Mutational analysis of a nanobody designed against a histidine kinase domain

A binder at this site had to cover a hydrophobic patch, formed largely by helices, while accommodating the acidic and basic side chains around its rim. Burying such a patch favors association, but burying a charge without a partner is costly. The target was a Nitrososphaerota protein containing a signal transduction histidine kinase dimerisation/phosphoacceptor domain, and the binder was a 113-residue nanobody. All structures and binding changes described here were computational predictions, not observations.

Target sequence: MPVFIDEHFIDADSLNLFKNLINKESESHISTNEMFFNHIQQKLYCILDAPNEQSIRDYHDKFGIKCNLIMQVQQIAFGNQNNSEKLRVIGELAARLAHDLRNPLSVIKNVVEIMESKPRLRIEEKVICYGRLHRAVNRISHQ

Starting nanobody: QVQLVESGGGLVQPGRSLRLSCAASGYTGDIKLAAWYRQAPGKQRELVASIDVDDDTNYADSVKGRFTISRDNGKNTVYLQMNSLKPEDTAVYYCNVDFQQYWGQGTQVTVSS

This is the structural model for those sequences.
Amino acid sequence: MPVFIDEHFIDADSLNLFKNLINKESESHISTNEMFFNHIQQKLYCILDAPNEQSIRDYHDKFGIKCNLIMQVQQIAFGNQNNSEKLRVIGELAARLAHDLRNPLSVIKNVVEIMESKPRLRIEEKVICYGRLHRAVNRISHQ
Amino acid sequence: QVQLVESGGGLVQPGRSLRLSCAASGYTGDIKLAAWYRQAPGKQRELVASIDVDDDTNYADSVKGRFTISRDNGKNTVYLQMNSLKPEDTAVYYCNVDFQQYWGQGTQVTVSS
């Protein structure tokens, strides 16, 4: 069965509700094997078996849960399969996914800081800043 | 556009009852998931009760046996019956629909002599 990683924005006080809802997923041929919560970013990453991506989206839609990202992955076994090795791999994947979402936000932050520090930007400079903002926003919209 | 309006809060004495209501205007179809959260001054917001599309319910340990969540899909309304109220139940109660998507503005519940 295909393996997926997905990502949710989850407030810490809603994490137990999410876990209770996941306990019902066996009826939909979905099995969540591991969950990893980043409390600073309030992001939950799940490793799950499902027939396809749409089955995961359909299950979440049953409860009004939005999916940020669903990604088919291949689980690569190490000789000694333990939680520390799985956490390292997931931490690397989560960092890469977070980086993809944060790069356009960093561009927006940097442009805003430039505009605040230089209140007399020339029109050419404003057009460049505006173009960078538009491209960054478009990258977020297409994530 | 979905809007949640809570009602039924107020000041009551310990041991009394209140019923909170949450009307989900603009919501199409049956409510998929509904929950009540509460936040006391200086504390983190906590889940109190939830009801899902299958009418399965869950409760915080502190309210089990005293509080009952229910819904009326014909009215797109979610209820929280709160019995045997204690001073520790004093908080702003928030209605949530569709797993963190739609929130009410909150209704104050004060349990005091």
């Amino acid at each position: 069965m295909p393996v997926f990683i997905d990502e949710h924005f989850i407030d810490a006080d809603s994490l137990n509700l999410f876990k209770n809802l996941i306990n019902k997923e066996s009826e939909s041929h979905i099995s969540t094997n591991e969950m990893f919560f980043n409390h600073i970013q309030q992001k939950l990453y799940c490793i799950l078996d499902a027939p396809n991506e749409q089955s995961i989206r359909d299950y979440h839609d049953k409860f009004g849960i939005k999916c940020n990202l669903i990604m088919q992955v291949q689980q690569i076994a190490f000789g000694n399969q333990n939680n520390s090795e799985k956490l390292r791999v997931i931490g690397e994947l989560a960092a890469r996914l977070a980086h993809d979402l944060r790069n356009p936000l960093s561009v927006i932050k940097n442009v805003v800081e430039i505009m605040e520090s230089k209140p007399r930007l020339r029109i050419e400079e404003k057009v460049i800043c505006y173009g960078r903002l538009h491209r960054a926003v478009n990258r977020i919209s297409h994530q | 556009q979905v809007q949640l309006v809570e009602s039924g809060g107020g000041l009551v004495q310990p041991g009394r009852s209140l019923r909170l209501s949450c009307a989900a205007s603009g919501y199409t179809g049956d409510i998929k998931l509904a929950a009540w959260y509460r936040q006391a001054p200086g504390k983190q917001r906590e889940l109190v009760a939830s009801i899902d599309v299958d009418d399965d319910t869950n409760y915080a340990d502190s309210v089990k046996g005293r509080f009952t969540i229910s819904r009326d899909n014909g009215k797109n309304t979610v209820y929280l019956q709160m019995n045997s109220l204690k001073p520790e139940d004093t908080a702003v109660y928030y209605c949530n629909v569709d797993f963190q998507q739609y929130w009410g503005q909150g209704t104050q519940v004060t349990v005091s002599s």

Residues are numbered sequentially along each chain, not by an antibody scheme. In the starting model, binder F99 in CDR3 lay against target I10, S14, L17, F18 and I65, and binder L33 in CDR1 met target L21 and F63. At the rim, binder K32 paired with target D61, the CDR2 aspartates D52, D54 and D56 with target K24, and framework R45 with target D11 and D13. Each variant was made from, and compared with, the best design so far, termed the working design.

1. When S50G, D54S, D98Y and F99Y were introduced, predicted binding weakened greatly. The variant could not be placed reliably on the target, so only the original contacts offered clues. Binder S50 had touched target L17, D54 had paired with target K24 and K62, and D98 had rested on target G64. F99Y may have forced a hydroxyl into the hydrophobic patch, although any of these mutations could have contributed.

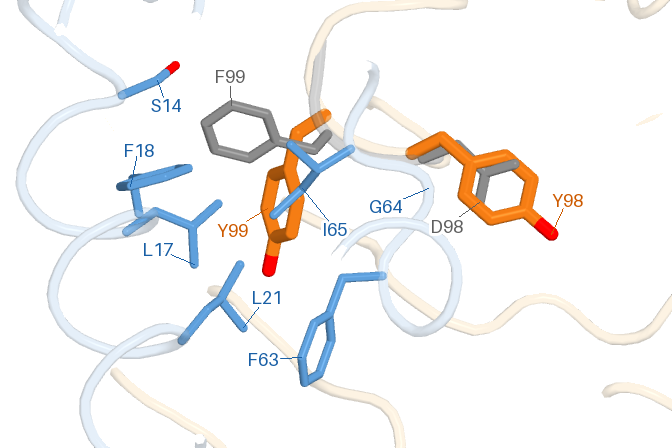
F99Y and D98Y laid onto the earlier pose near target L17, F18 and G64, with old side chains gray, new ones orange and target residues blue. Only one of the repeated predictions is pictured each time, with dashes for its possible hydrogen bonds; the text counts only contacts that most of the models share.

2. The L33V, F99S variant was seemingly a far weaker binder when modelled, and had no dependable pose. Both mutations shrank side chains that had covered the patch. Valine remained hydrophobic, whereas serine gave up the entire aromatic ring, which made F99S the likelier cause.

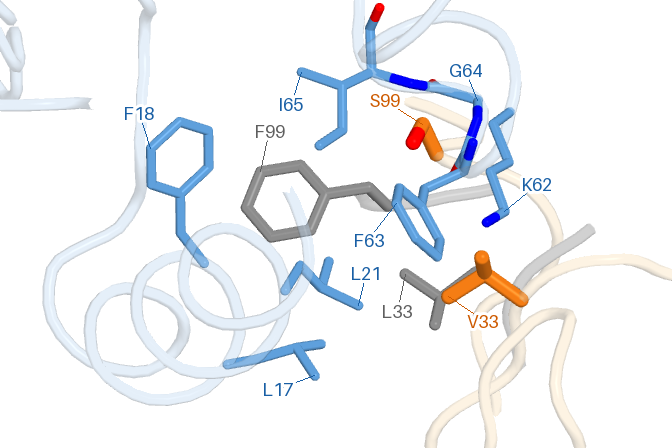
F99S and L33V laid onto the earlier pose near target L17, F18, L21 and F63.

3. For N58T with F99Y, the prediction was, in short, much worse. No convincing complex emerged. Binder N58 in CDR2 had only grazed target N20, so suspicion again fell on the tyrosine, whose hydroxyl may have lacked room or a polar partner.

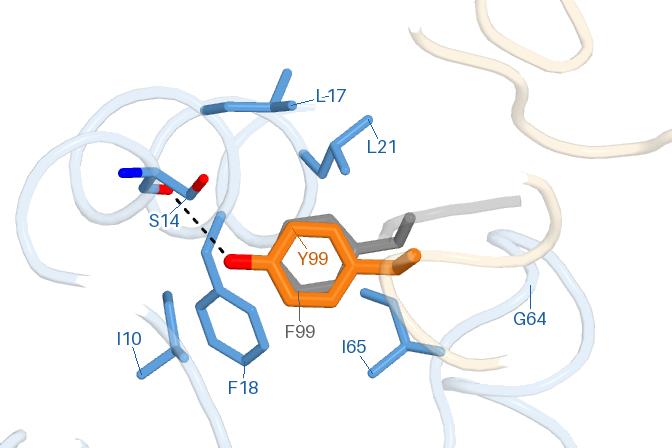
F99Y near target I10, L17, F18 and I65.

4. Given L33I and A35F, the nanobody was expected to bind far less well, and its position became uncertain. Isoleucine preserved the size and hydrophobicity of the leucine facing target L21 and F63. Binder A35 in CDR1 had made no consistent target contact, and a phenyl ring there may have crowded neighboring residues.

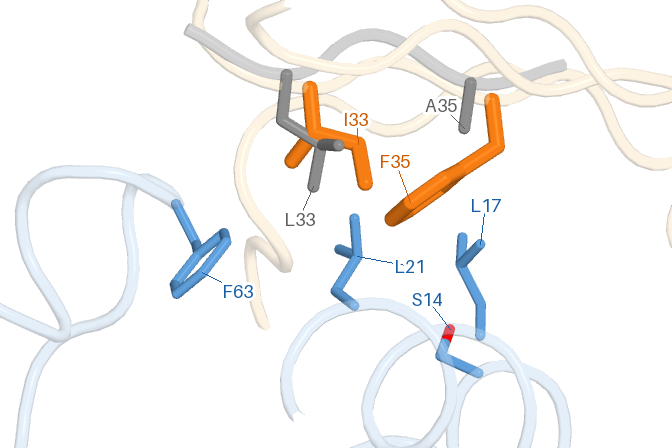
L33I and A35F near target S14, L17, L21 and F63.

5. With K32L, A35T, D52E and D54P introduced, computed binding fell sharply and no reliable pose remained. Leucine could reproduce neither the salt bridge nor the backbone hydrogen bond from binder K32 to target D61. In CDR2, D52E lengthened a partner of target K24, while D54P removed a charge and constrained the backbone. The individual effects could not be separated.

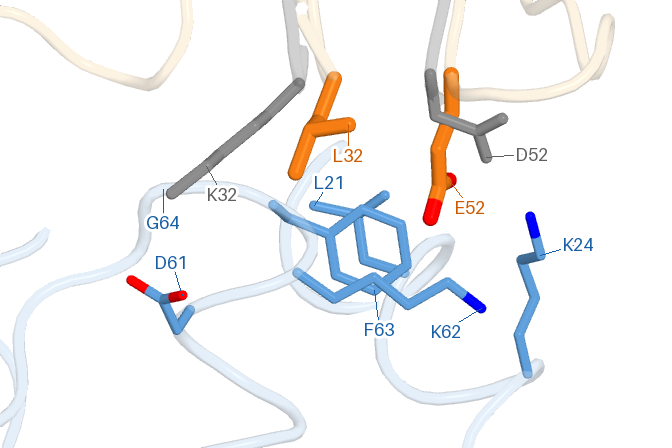
K32L and D52E laid onto the earlier pose near target K24, D61 and F63.

6. Modelled with the target, the G29K, D52A, Q100M, Q101E variant appeared much weaker and lacked a credible placement. Binder G29 had made no lasting contact, but alanine could not replace the salt bridge from D52 to target K24. In CDR3, Q100 had hydrogen-bonded to target S14 and the backbone of F9 and D11, and Q101 to the backbone of target G64. Replacing both amides may have disturbed this polar network.

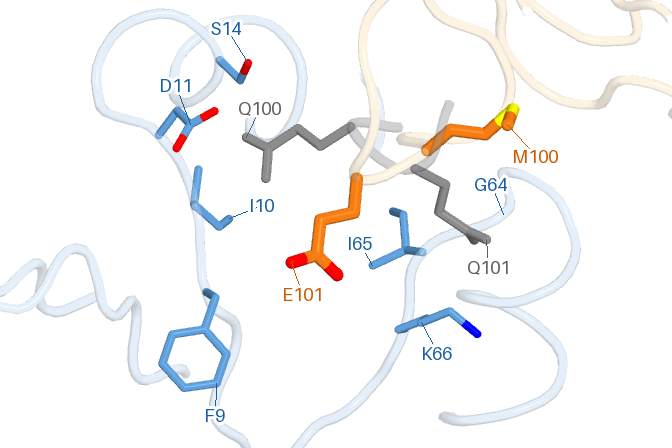
Q100M and Q101E laid onto the earlier pose near target F9, D11, S14 and G64.

7. The computed verdict on L33G with D52N was far worse. The model found no trustworthy binding arrangement. Glycine removed the side chain covering target L21 and F63, and asparagine kept the shape of D52 without the charge that complemented target K24. Either loss could have mattered.

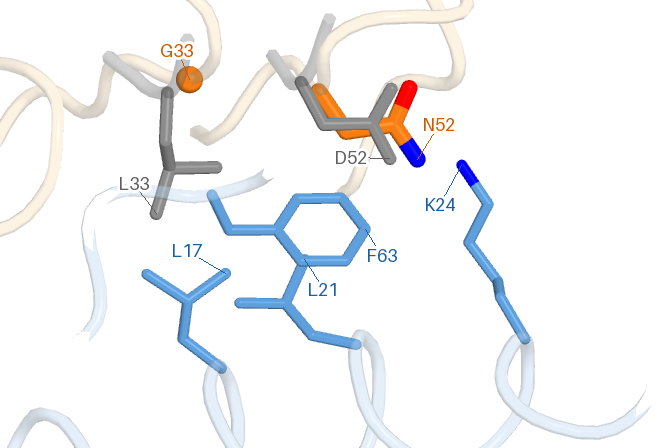
D52N and L33G laid onto the earlier pose near target L21, K24 and F63.

8. Given L33I, D54N, N58G and D98N, the nanobody was predicted to bind better, and this variant became the working design. Binder I33 still met target L21 and F63, and N98 still rested on target G64. N54 gave up the salt bridges to target K24 and K62 and only brushed E25, while G58 made no regular contact. Elsewhere, binder F99 reached target L21 and K32 reached G64. Against this, binder Y37 lost target D13 and S14, R45 lost D11, and D52 approached the like-charged target E25. Fuller coverage of the patch may have outweighed these costs, but no single mutation could be credited. The tolerance of I33 also pointed toward A35F as the difficulty in variant 4.

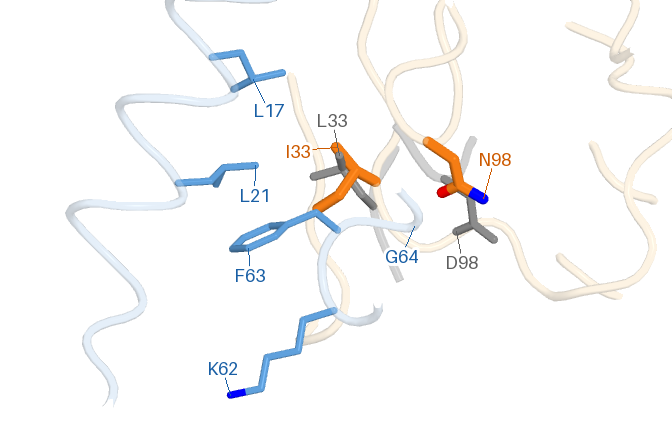
L33I and D98N near target L21, F63 and G64.

9. When V53P and Q101E were added, predicted binding weakened. Binder V53 in CDR2 had scarcely reached target K62, and proline made only glancing contact with K62 and F63. Binder Q101 lay against target F9 in the working design, as did its replacement. Binder Y37 regained target D13 and S14, but K32 lost G64 and F99 lost a contact with F63, suggesting that recovery at the rim did not offset looser packing.

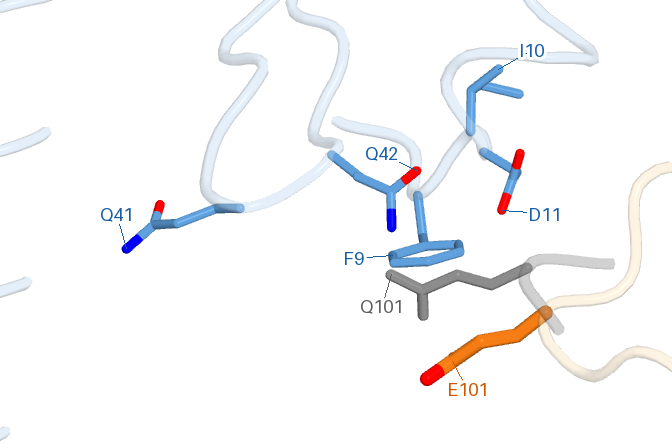
Q101E near target F9, I10 and D11.

10. The I33F, N54D, N98G, Q101E variant seemed a far poorer binder in the model, with no well-defined pose. N54D restored an original charge, and Q101E added another beside target F9. A ring at binder position 33 may have fitted poorly against target L21 and F63, while glycine at 98 removed the side chain beside target G64 and may have loosened CDR3.

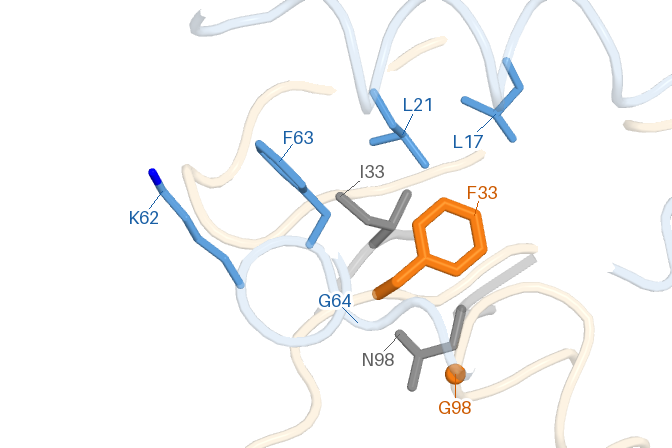
I33F and N98G near target L21, F63 and G64.

11. For N98G with F99M, the forecast was, briefly, much worse. The complex could not be modelled with confidence. Binder F99 had spanned the patch from target I10 to F63, and methionine, although hydrophobic, lacked its flat, rigid surface. N98G had also appeared in variant 10, however, so methionine could not be blamed alone.

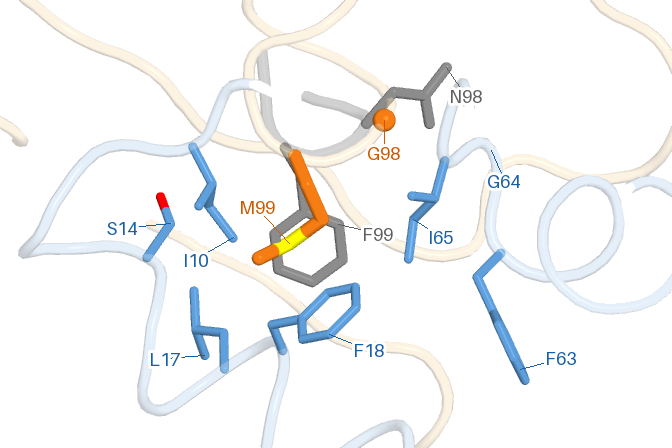
F99M and N98G near target L17, F18, F63 and G64.

12. Given K32H, D52E, D56Y and N98S, the nanobody would likely bind far worse, according to the model, which settled on no clear pose. Histidine, shorter than lysine and mostly neutral, was presumably a poor partner for target D61. D56Y removed a charge facing target K24, D52E extended another near the acidic target E25, and N98S shortened the side chain at target G64.

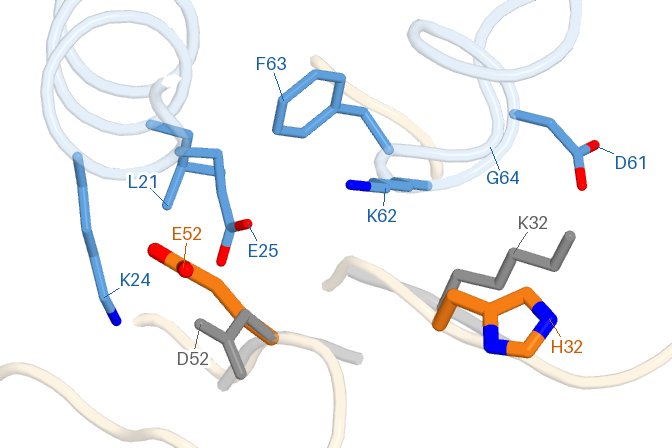
K32H and D52E laid onto the earlier pose near target K24, E25 and D61.

13. With I33V and D56E introduced, predicted binding improved, and this variant became the working design. Binder V33 kept the contacts with target L21 and F63, and E56 kept the salt bridge to target K24. A smaller branched residue or a longer acid may have fitted more comfortably, but the unchanged contacts did not explain the gain. The tolerance of valine strengthened the case against F99S in variant 2.

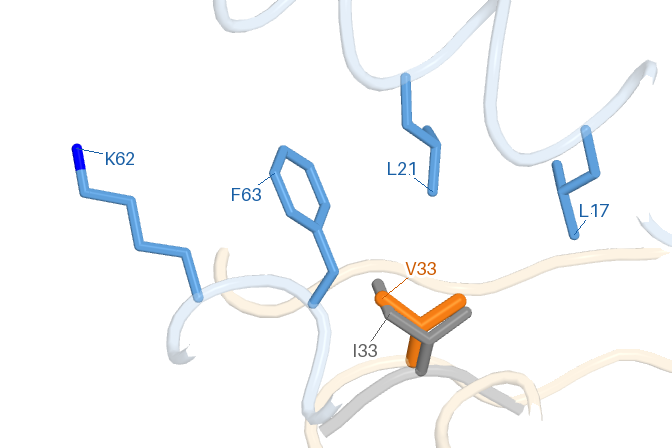
I33V near target L17, L21 and F63.

14. In the modelled complex, the Y27M, K32R, V33S, V53A variant was seemingly a weaker binder. Binder position 27 made no persistent contact with either side chain, and 53 remained marginal at target K62. R32 kept the salt bridge to target D61 but lost the backbone hydrogen bond. S33 gained a hydrogen bond to the backbone of target F63 but relinquished L21, and binder F99 lost target S14. The new polar bond apparently did not repay these losses.

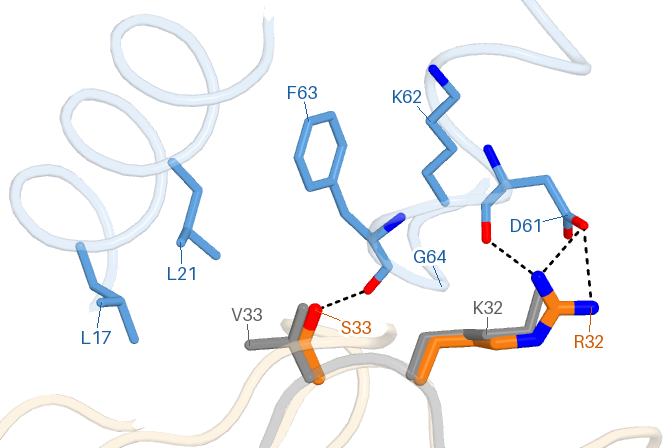
K32R and V33S near target L21, D61 and F63.

15. For V33F with Q101L, the predicted result was, put simply, far worse. Binder F33 added target L17 to its contacts with L21 and F63, while L101 left target F9 for I10, D11 and Q42. Binder F99 again lost target S14. The larger ring may have nudged F99 aside, and leucine was probably ill suited to its largely polar neighbors. Additional contacts thus did not ensure a better fit.

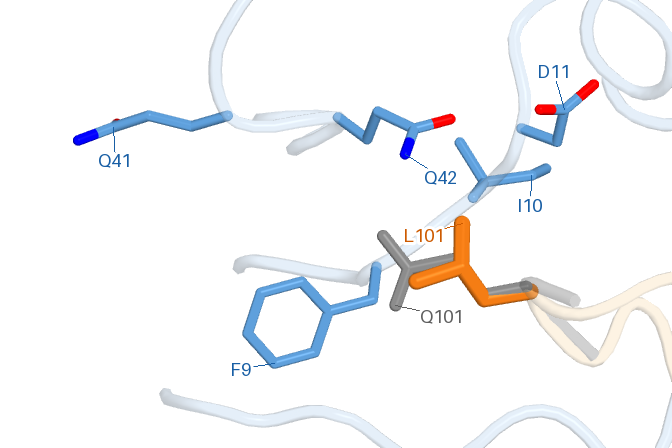
Q101L near target F9, I10, D11 and Q42.

Variant 13 was the best design overall, carrying L33V, D54N, D56E, N58G and D98N relative to the start. It was predicted to bind far better than the starting nanobody, although its interface was modelled with only moderate confidence.

Final nanobody: QVQLVESGGGLVQPGRSLRLSCAASGYTGDIKVAAWYRQAPGKQRELVASIDVNDETGYADSVKGRFTISRDNGKNTVYLQMNSLKPEDTAVYYCNVNFQQYWGQGTQVTVSS

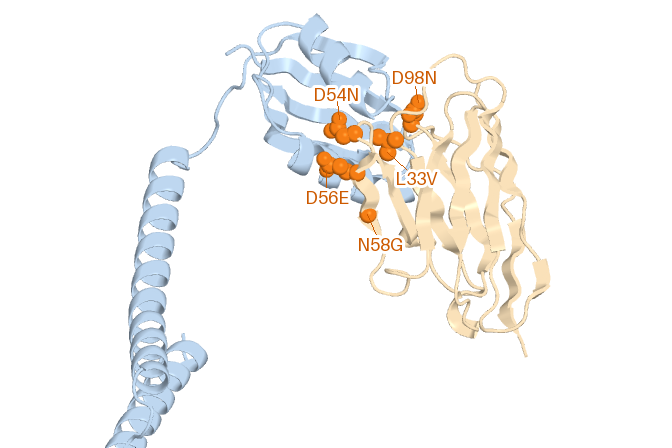
The final complex, with the target pale blue, the binder pale orange and the side chains that differ from the start as orange spheres.

The predictions favored a hydrophobic center built on binder F99, which covered target I10, S14, L17, F18, L21, F63 and I65, with a modest aliphatic residue at position 33 against target L21 and F63. Around it they favored lysine at 32 for target D61, acids at 52 and 56 for target K24, asparagine at 98 against target G64 and glutamine at 101 against target F9. The charge at 54 was dispensable. Binder L47 and S50 on target L17, R45 on target D13 and W103 on target D11 completed the interface. Since mutations were always combined, the cautions were inferences: the predictions argued against replacing F99, placing an aromatic, serine or glycine at 33, adding bulk at 35, putting glycine at 98, or disturbing the charged pairs made by K32 and D52.